User: The target is a eukaryotic peptidyl-prolyl cis-trans isomerase.

Target sequence: MADSAPLPSGWIAKTSKSHEGRTYYFNTVTGKSQWDAPTSAAVAPAGPATVRASHILVKHAGSRRPASWRADPITISKEEALEKLAGIRRAIVAGEADFAEVASKESDCSSARRGGDLGEFGRGQMQRPFEEATYALKVGELSGTVDTDSGVHIILRTA

Starting minibinder: MKTIIEKVINKNFFNITLYFKPFIKDGLTYVKLYAEDPDGDFEFVMEFIDEPDLKEYFINKFR

This is the structural model for those sequences.
């Protein structure tokens, strides 16, 4: 193990098995890896180590996998999916619909059978736009529209 | 280069499928990781250097 200089806090040096023992660097906070030596400390993002959230996912024709328990294939446009999701969000915010009940009927995610509940997760476990949106919420807060490769979401942080 | 598929059951009893898709960039080998439930409805996407230790690290994150 070659050690030519101390690493900034939160990084570790590792020896590559696939590239002739070349040194690479692992960020123990984020899980990222890189060939270049880091120049700054790995910084924990603000907020708790874990969160819990529920979501409602509306897929569209441009979704990575345009199919779900609700429909195969899913053929609506992204604009149509956004309109559907906006209507759902308005009903929930107005107290006219229950989040879990709507999720169980309308979400294109298999978590629909759990009222949209995804359980507890930490950083590095969800798609980045989903993670960032969830960590920005207070417990009990409902997000605006979140766009990921899976489709469009609204997120309810529950813990 | 061949996609490696791993199936794990995490602590919440979700059946998670991990797809490790290797690719080459500037002569170096990387992996694009997709993690999804059996219905393919929710996904995690991350890229990392193609190393056995890192693959194991990500497998363990989903257990």
């Amino acid at each position: 193990m070659a050690d030519s200089a101390p690493l900034p806090s939160g990084w570790i040096a590792k020896t590559s098995k696939s590239h002739e023992g070349r040194t690479y660097y692992f960020n123990t906070v984020t899980g990222k890896s890189q060939w270049d030596a880091p120049t700054s400390a790995a910084v924990a993002p603000a907020g708790p180590a874990t969160v819990r959230a529920s979501h409602i996912l509306v897929k569209h024709a441009g979704s990575r996998r345009p199919a779900s328990w609700r429909a195969d294939p899913i053929t609506i446009s992204k604009e149509e999916a956004l309109e559907k999701l906006a209507g759902i969000r308005r009903a929930i915010v107005a107290g006219e619909a229950d989040f879990a009940e709507v999720a169980s009927k309308e979400s294109d995610c298999s978590s629909a059978r759990r009222g949209g509940d995804l359980g507890e997760f930490g950083r590095g476990q969800m798609q980045r736009p989903f993670e960032e949106a969830t960590y920005a919420l207070k417990v009990g807060e409902l997000s605006g529209t979140v766009d990921t490769d899976s489709g469009v979401h609204i997120i309810l942080r529950t813990a | 280069m061949k996609t490696i598929i791993e199936k794990v059951i995490n602590k919440n009893f979700f059946n998670i499928t991990l797809y490790f898709k290797p690719f080459i960039k500037d002569g170096l080998t990387y992996v694009k990781l997709y993690a999804e439930d059996p219905d393919g409805d929710f996904e995690f996407v991350m890229e990392f250097i193609d190393e056995p230790d890192l693959k194991e690290y990500f497998i363990n994150k989903f257990r």

Advisor: Every structure and effect described here comes from computational prediction, not measurement.

User: What does P52T do? The binder's P52 begins its helix and rests against target K17.

Advisor: It brings a large predicted loss, so the starting design remains the incumbent. The mutant cannot be placed reliably on the target. Proline's rigid ring may help set the start of the helix.

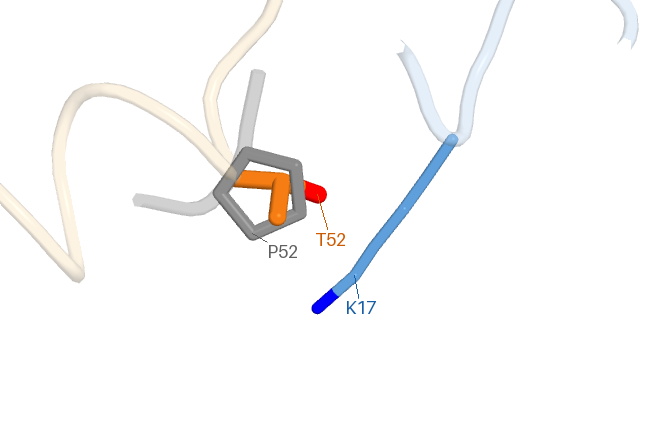
P52T overlaid on the earlier pose near target K17, with the old side chain gray, the new one orange and target residues blue. These views use one predicted model apiece and draw its polar contacts as dashes; a bond that most other predictions lack is treated as absent in the text.

User: And F13G? The binder's F13, in strand 2, has no consistent target contact.

Advisor: This is predicted to strengthen binding greatly, and the mutant becomes the incumbent. The backbones of G13 and binder N12 now hydrogen-bond to target R114. N12 also bonds to the target's L118 backbone, and binder F14 reaches target S111, although strand 4 loses some packing. Glycine probably lets this stretch bend closer to the target.

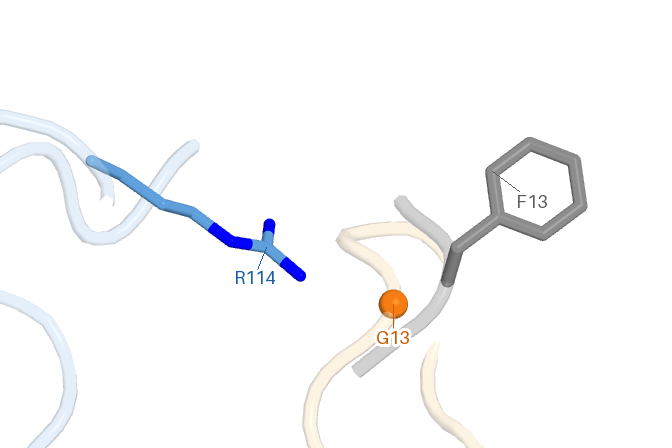
F13G beside target R114.

User: What about P38E with E43N? Loop residue P38 grazes target S110, while E43 in strand 4 lies against target Q127.

Advisor: The pair gives a predicted gain, and both replacements carry forward. E38 hydrogen-bonds to target S110 and forms a salt bridge with target R113, binder D39 also bonds to S110, and N43 stays against Q127. The added polar contacts are a plausible cause, but neither replacement is tested alone.

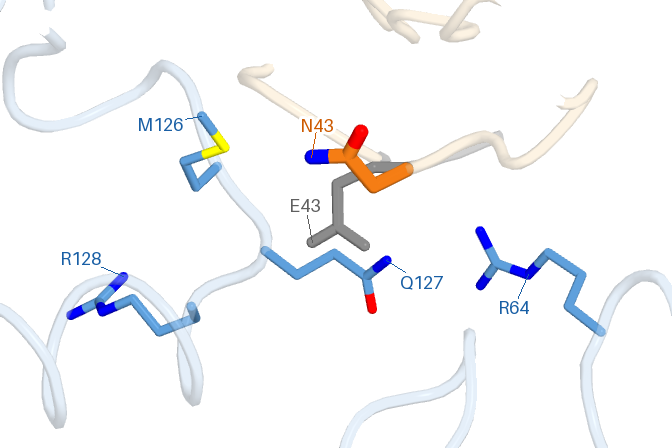
E43N among target R64, M126, Q127 and R128.

User: The binder's helical D53 forms a salt bridge with target K14 and a hydrogen bond with target Y24. How does D53E fare?

Advisor: Predicted binding is essentially unchanged, and the incumbent keeps D53. Glutamate preserves both interactions and adds packing against K14, so either acid seems to fit.

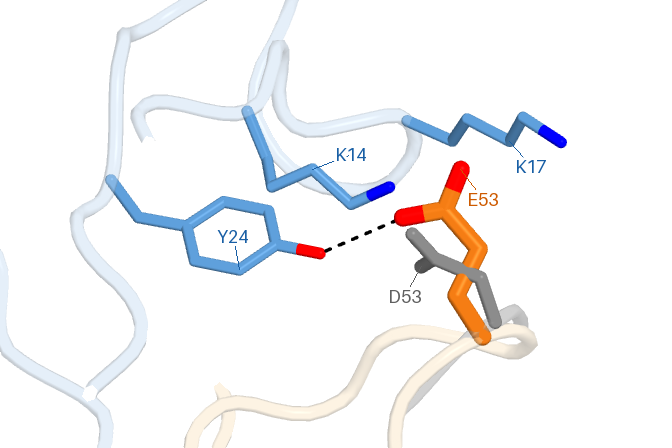
D53E near target K14, K17 and Y24.

User: What happens with G27E and L54W? Loop residue G27 brushes target H19, and L54 in the helix sits against target Y24 and F26.

Advisor: They are predicted to destabilize the complex severely. E27 still only brushes H19, while W54 holds no steady contact. The backbone hydrogen bonds from binder T29 to target H19 and binder D50 to target S18 disappear. Tryptophan may be too bulky here, though G27E could share the blame.

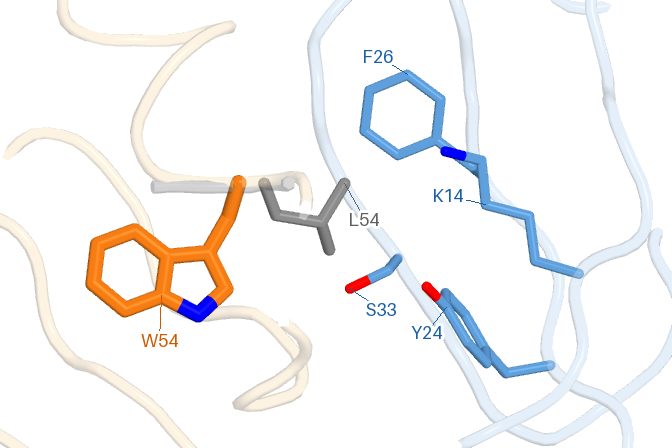
L54W with target K14, Y24, F26 and S33.

User: And L54F alone, at that same contact with target Y24 and F26?

Advisor: The predicted loss is again large. F54 touches both rings and reaches target S33 too, so the contacts alone do not explain it. Along with the tryptophan mutant, this suggests that leucine's smaller, branched shape fits better than an aromatic ring.

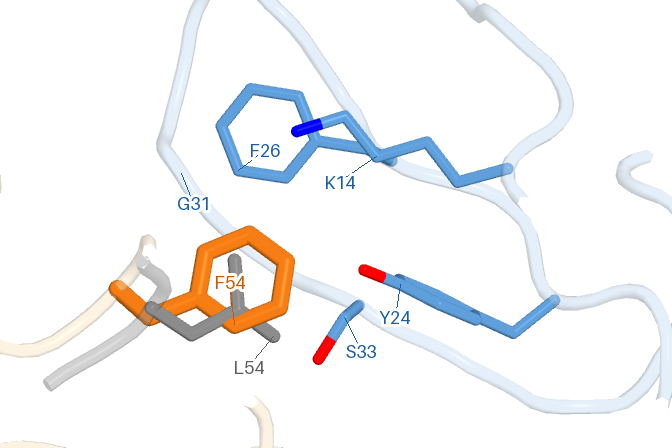
L54F near target Y24, F26 and S33.

User: How about I49R with Y57F? In strand 4, I49 nestles against target Y24, S33, Q34 and W35, with a backbone hydrogen bond to S33. Helical Y57 leans on target F26 and G31.

Advisor: Binding is predicted to weaken sharply, and no dependable bound arrangement emerges. Putting a charged arginine against a largely aromatic patch is probably costly, but its effect cannot be separated from removing the tyrosine hydroxyl.

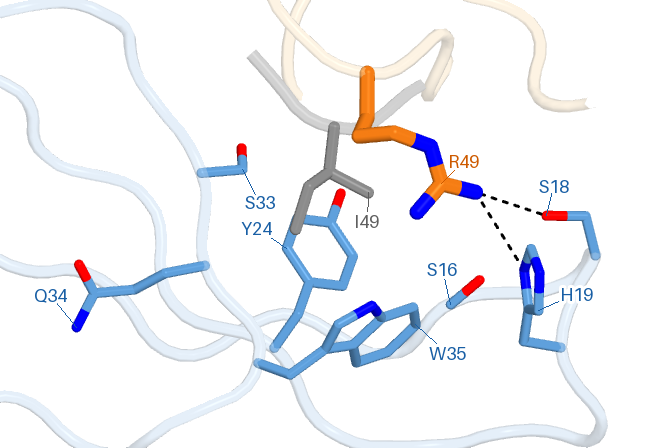
I49R with target Y24, S33, Q34 and W35.

User: What does M46Q do? M46, in binder strand 4, only skims target T30, G31 and K32.

Advisor: It makes little predicted difference, so M46 stays. Q46 hydrogen-bonds to the G31 backbone, and binder N43 to target Q127. However, binder N12 loses its bonds to target R114 and L118, and binder F14 leaves target S111. These changes may cancel out.

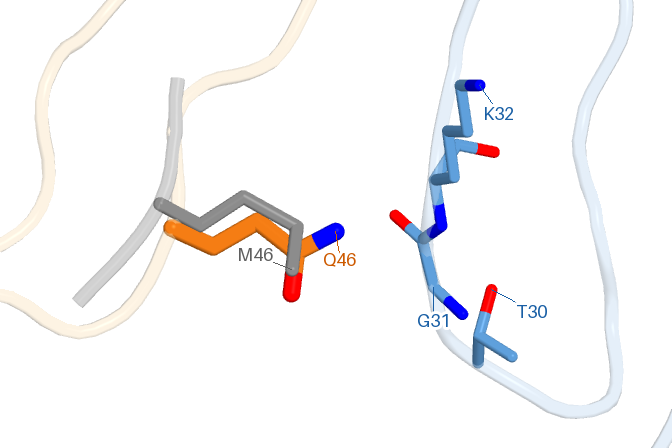
M46Q beside target T30, G31 and K32.

User: In the same strand, D41 makes a salt bridge with target K59. What about D41G?

Advisor: It is predicted to improve binding and joins the incumbent. G41 itself only grazes target Q127 and S150, but target R64 gains a salt bridge from binder E36 and a backbone hydrogen bond from binder G40. Added flexibility may let the neighboring turn settle around that arginine, outweighing the lost charge pair.

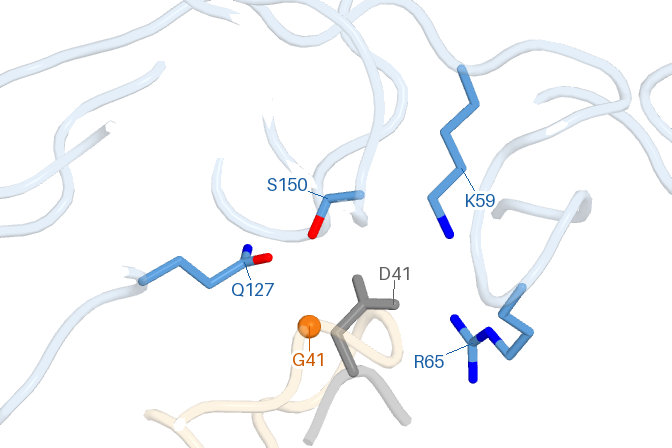
D41G among target K59, R65, Q127 and S150.

User: And L28D with I49L? L28, in strand 3, contacts target H19, R22 and W35, while I49 occupies the target patch around Y24 and W35.

Advisor: This mutant shows a predicted loss and is set aside. L49 retains isoleucine's contacts, and D28 gains a salt bridge to R22 and a hydrogen bond to W35. Yet packing is lost between binder Y30 and target W35, and between binder Y57 and target G31. Nonpolar fit may matter more here than extra polar bonds, though either replacement could be responsible.

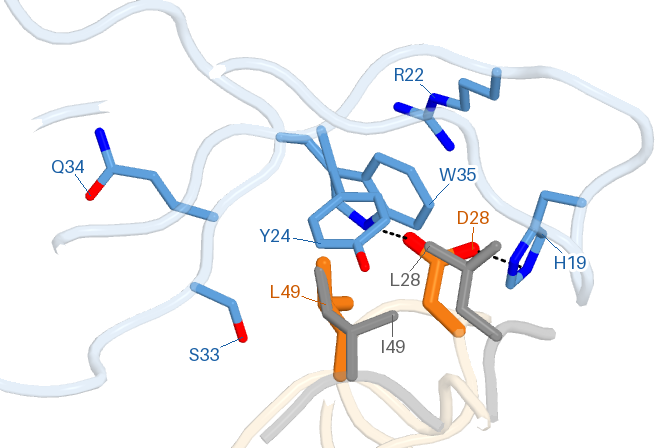
I49L and L28D with target H19, R22, Y24, S33, Q34 and W35.

User: E36, in binder strand 3, now pairs with target R64. What follows from E36D?

Advisor: It is predicted to impair binding badly. D36 forms salt bridges with both target R64 and R65, but binder D39 loses its hydrogen bonds to target S110, and binder G40 its bond to R64. The shorter acid probably satisfies the arginines in a geometry that displaces the adjacent turn.

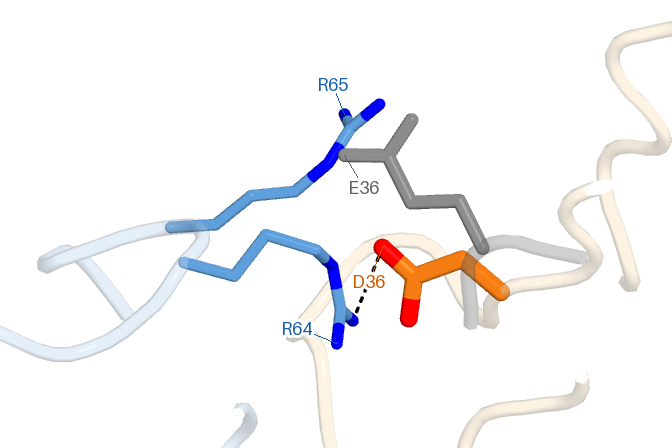
E36D beside target R64 and R65.

User: What about N12I with V45L? Loop residue N12 hydrogen-bonds to target R114, L118 and E120 and lies against G119. V45, in strand 4, hardly reaches target G124.

Advisor: Together they are predicted to weaken binding. I12 merely rests against L118, and L45 makes only glancing contact with target G124 and M126. Binder N43 and Y57 also lose some packing. Isoleucine lacks the amide that can bond to the target's backbone, a likely cause, although V45L may contribute.

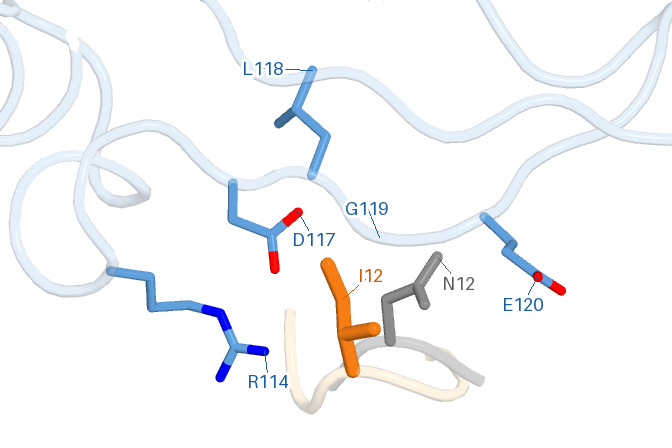
N12I near target R114, L118, G119 and E120.

User: How do L28K and Y57L fare? L28 touches target H19, R22 and W35, and Y57 touches target F26 and G31.

Advisor: The result is a steep predicted loss, with too uncertain a placement to assign new contacts. Lysine could be repelled by R22, and leucine might cover F26 less well than tyrosine, but both ideas are inferences.

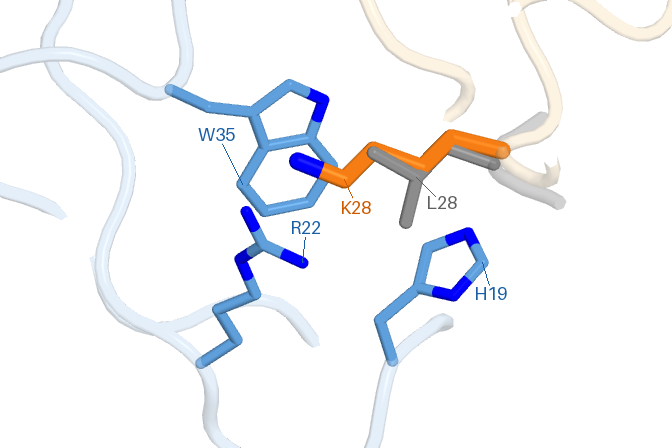
L28K overlaid on the earlier pose beside target H19, R22 and W35.

User: And I49W with D53W? I49 has its packing and its backbone bond to target S33, while in this incumbent D53 only brushes target K14 and K17.

Advisor: They are predicted to destabilize the complex markedly. W49 touches the same patch but loses the S33 bond. W53 lies against target K14 and F26 and hydrogen-bonds to Y24. Meanwhile, binder T29 loses its bond to target H19, and binder Y30 lets go of target W35. Bulk at position 49 may push strand 3 away, though its role is not isolated.

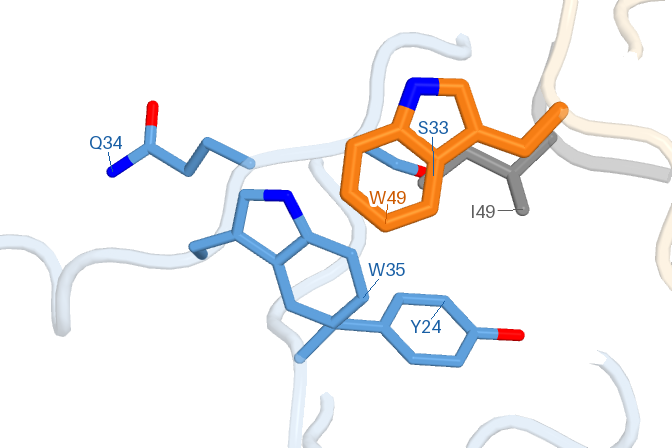
I49W against target Y24, S33, Q34 and W35.

User: What do F14D and P52W do? F14, in strand 2, sits against target S111, R114 and L118. P52 now has no lasting target contact.

Advisor: A large predicted loss follows. D14 forms salt bridges with target R113 and R114, but binder N12 loses contacts with target R114, G119 and E120. W52 finds no steady partner. Charge pairing may be a poor substitute for phenylalanine's packing, and removing the proline may also hurt, as P52T suggests.

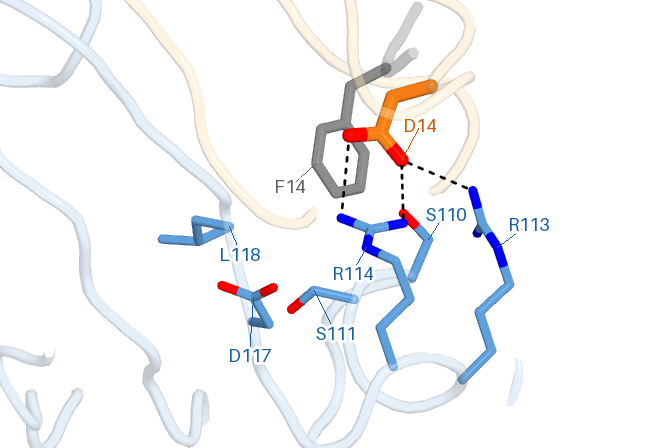
F14D among target S111, R113, R114 and L118.

User: The binder's F42, in strand 4, rests on target R64. What about F42W?

Advisor: It is predicted to impair binding, so the incumbent stands. W42 makes a backbone hydrogen bond to R64 in place of the packing, while binder D39 loses a bond to target S110 and binder N43 its packing against target M126. The larger ring may shift the nearby turn.

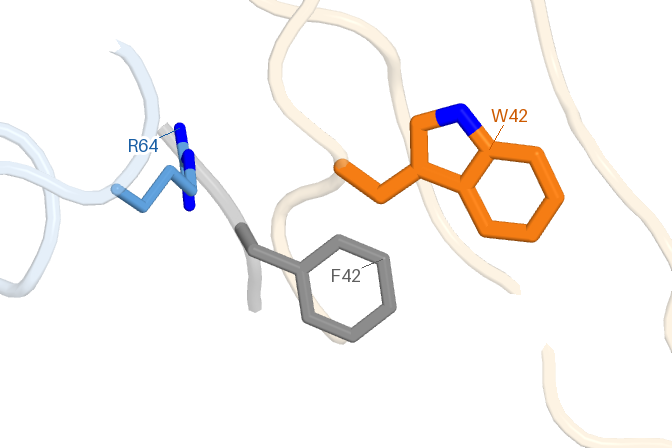
F42W beside target R64.

User: Which design comes out best overall?

Advisor: The one carrying F13G, P38E, E43N and D41G, which has a confidently modelled interface and a large predicted gain over the start.

Its sequence: MKTIIEKVINKNGFNITLYFKPFIKDGLTYVKLYAEDEDGGFNFVMEFIDEPDLKEYFINKFR

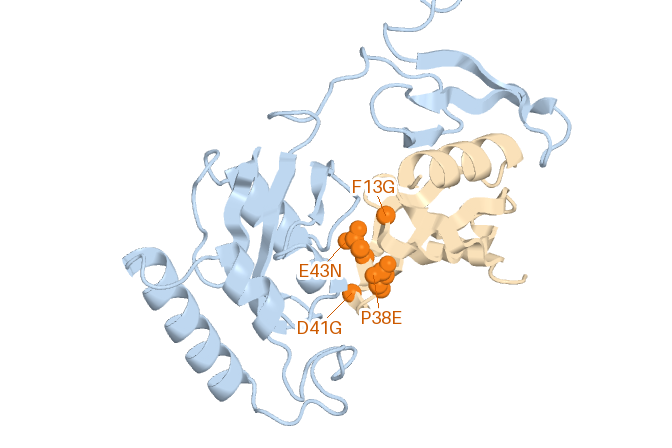
The whole final complex, with the target pale blue, the binder pale orange and side chains that differ from the start as orange spheres.

User: What does this target want from a binder?

Advisor: Against the target's aromatic Y24, F26 and W35, the predictions favor branched nonpolar side chains at binder L28, I49 and L54, flanked by Y30 and Y57, with P52 starting the helix. The evidence is most direct for P52 and L54, each replaced alone.

Along the target stretch from S111 to E120, they favor an amide at binder position 12, glycine at 13 and phenylalanine at 14, combining backbone hydrogen bonds with packing. Around target R64, S110 and R113, they favor the binder's long acid E36 and a turn with D39, G41 and F42. Binder E38 and N43 are supported only as a pair.

The predictions argue against aromatic rings at binder position 54, tryptophan at 42, a shorter acid at 36 and giving up P52. Paired replacements also caution against charge at 14, 28 or 49 and bulk at 49. A new salt bridge appears to be a poor trade when it costs neighboring packing or hydrogen bonds.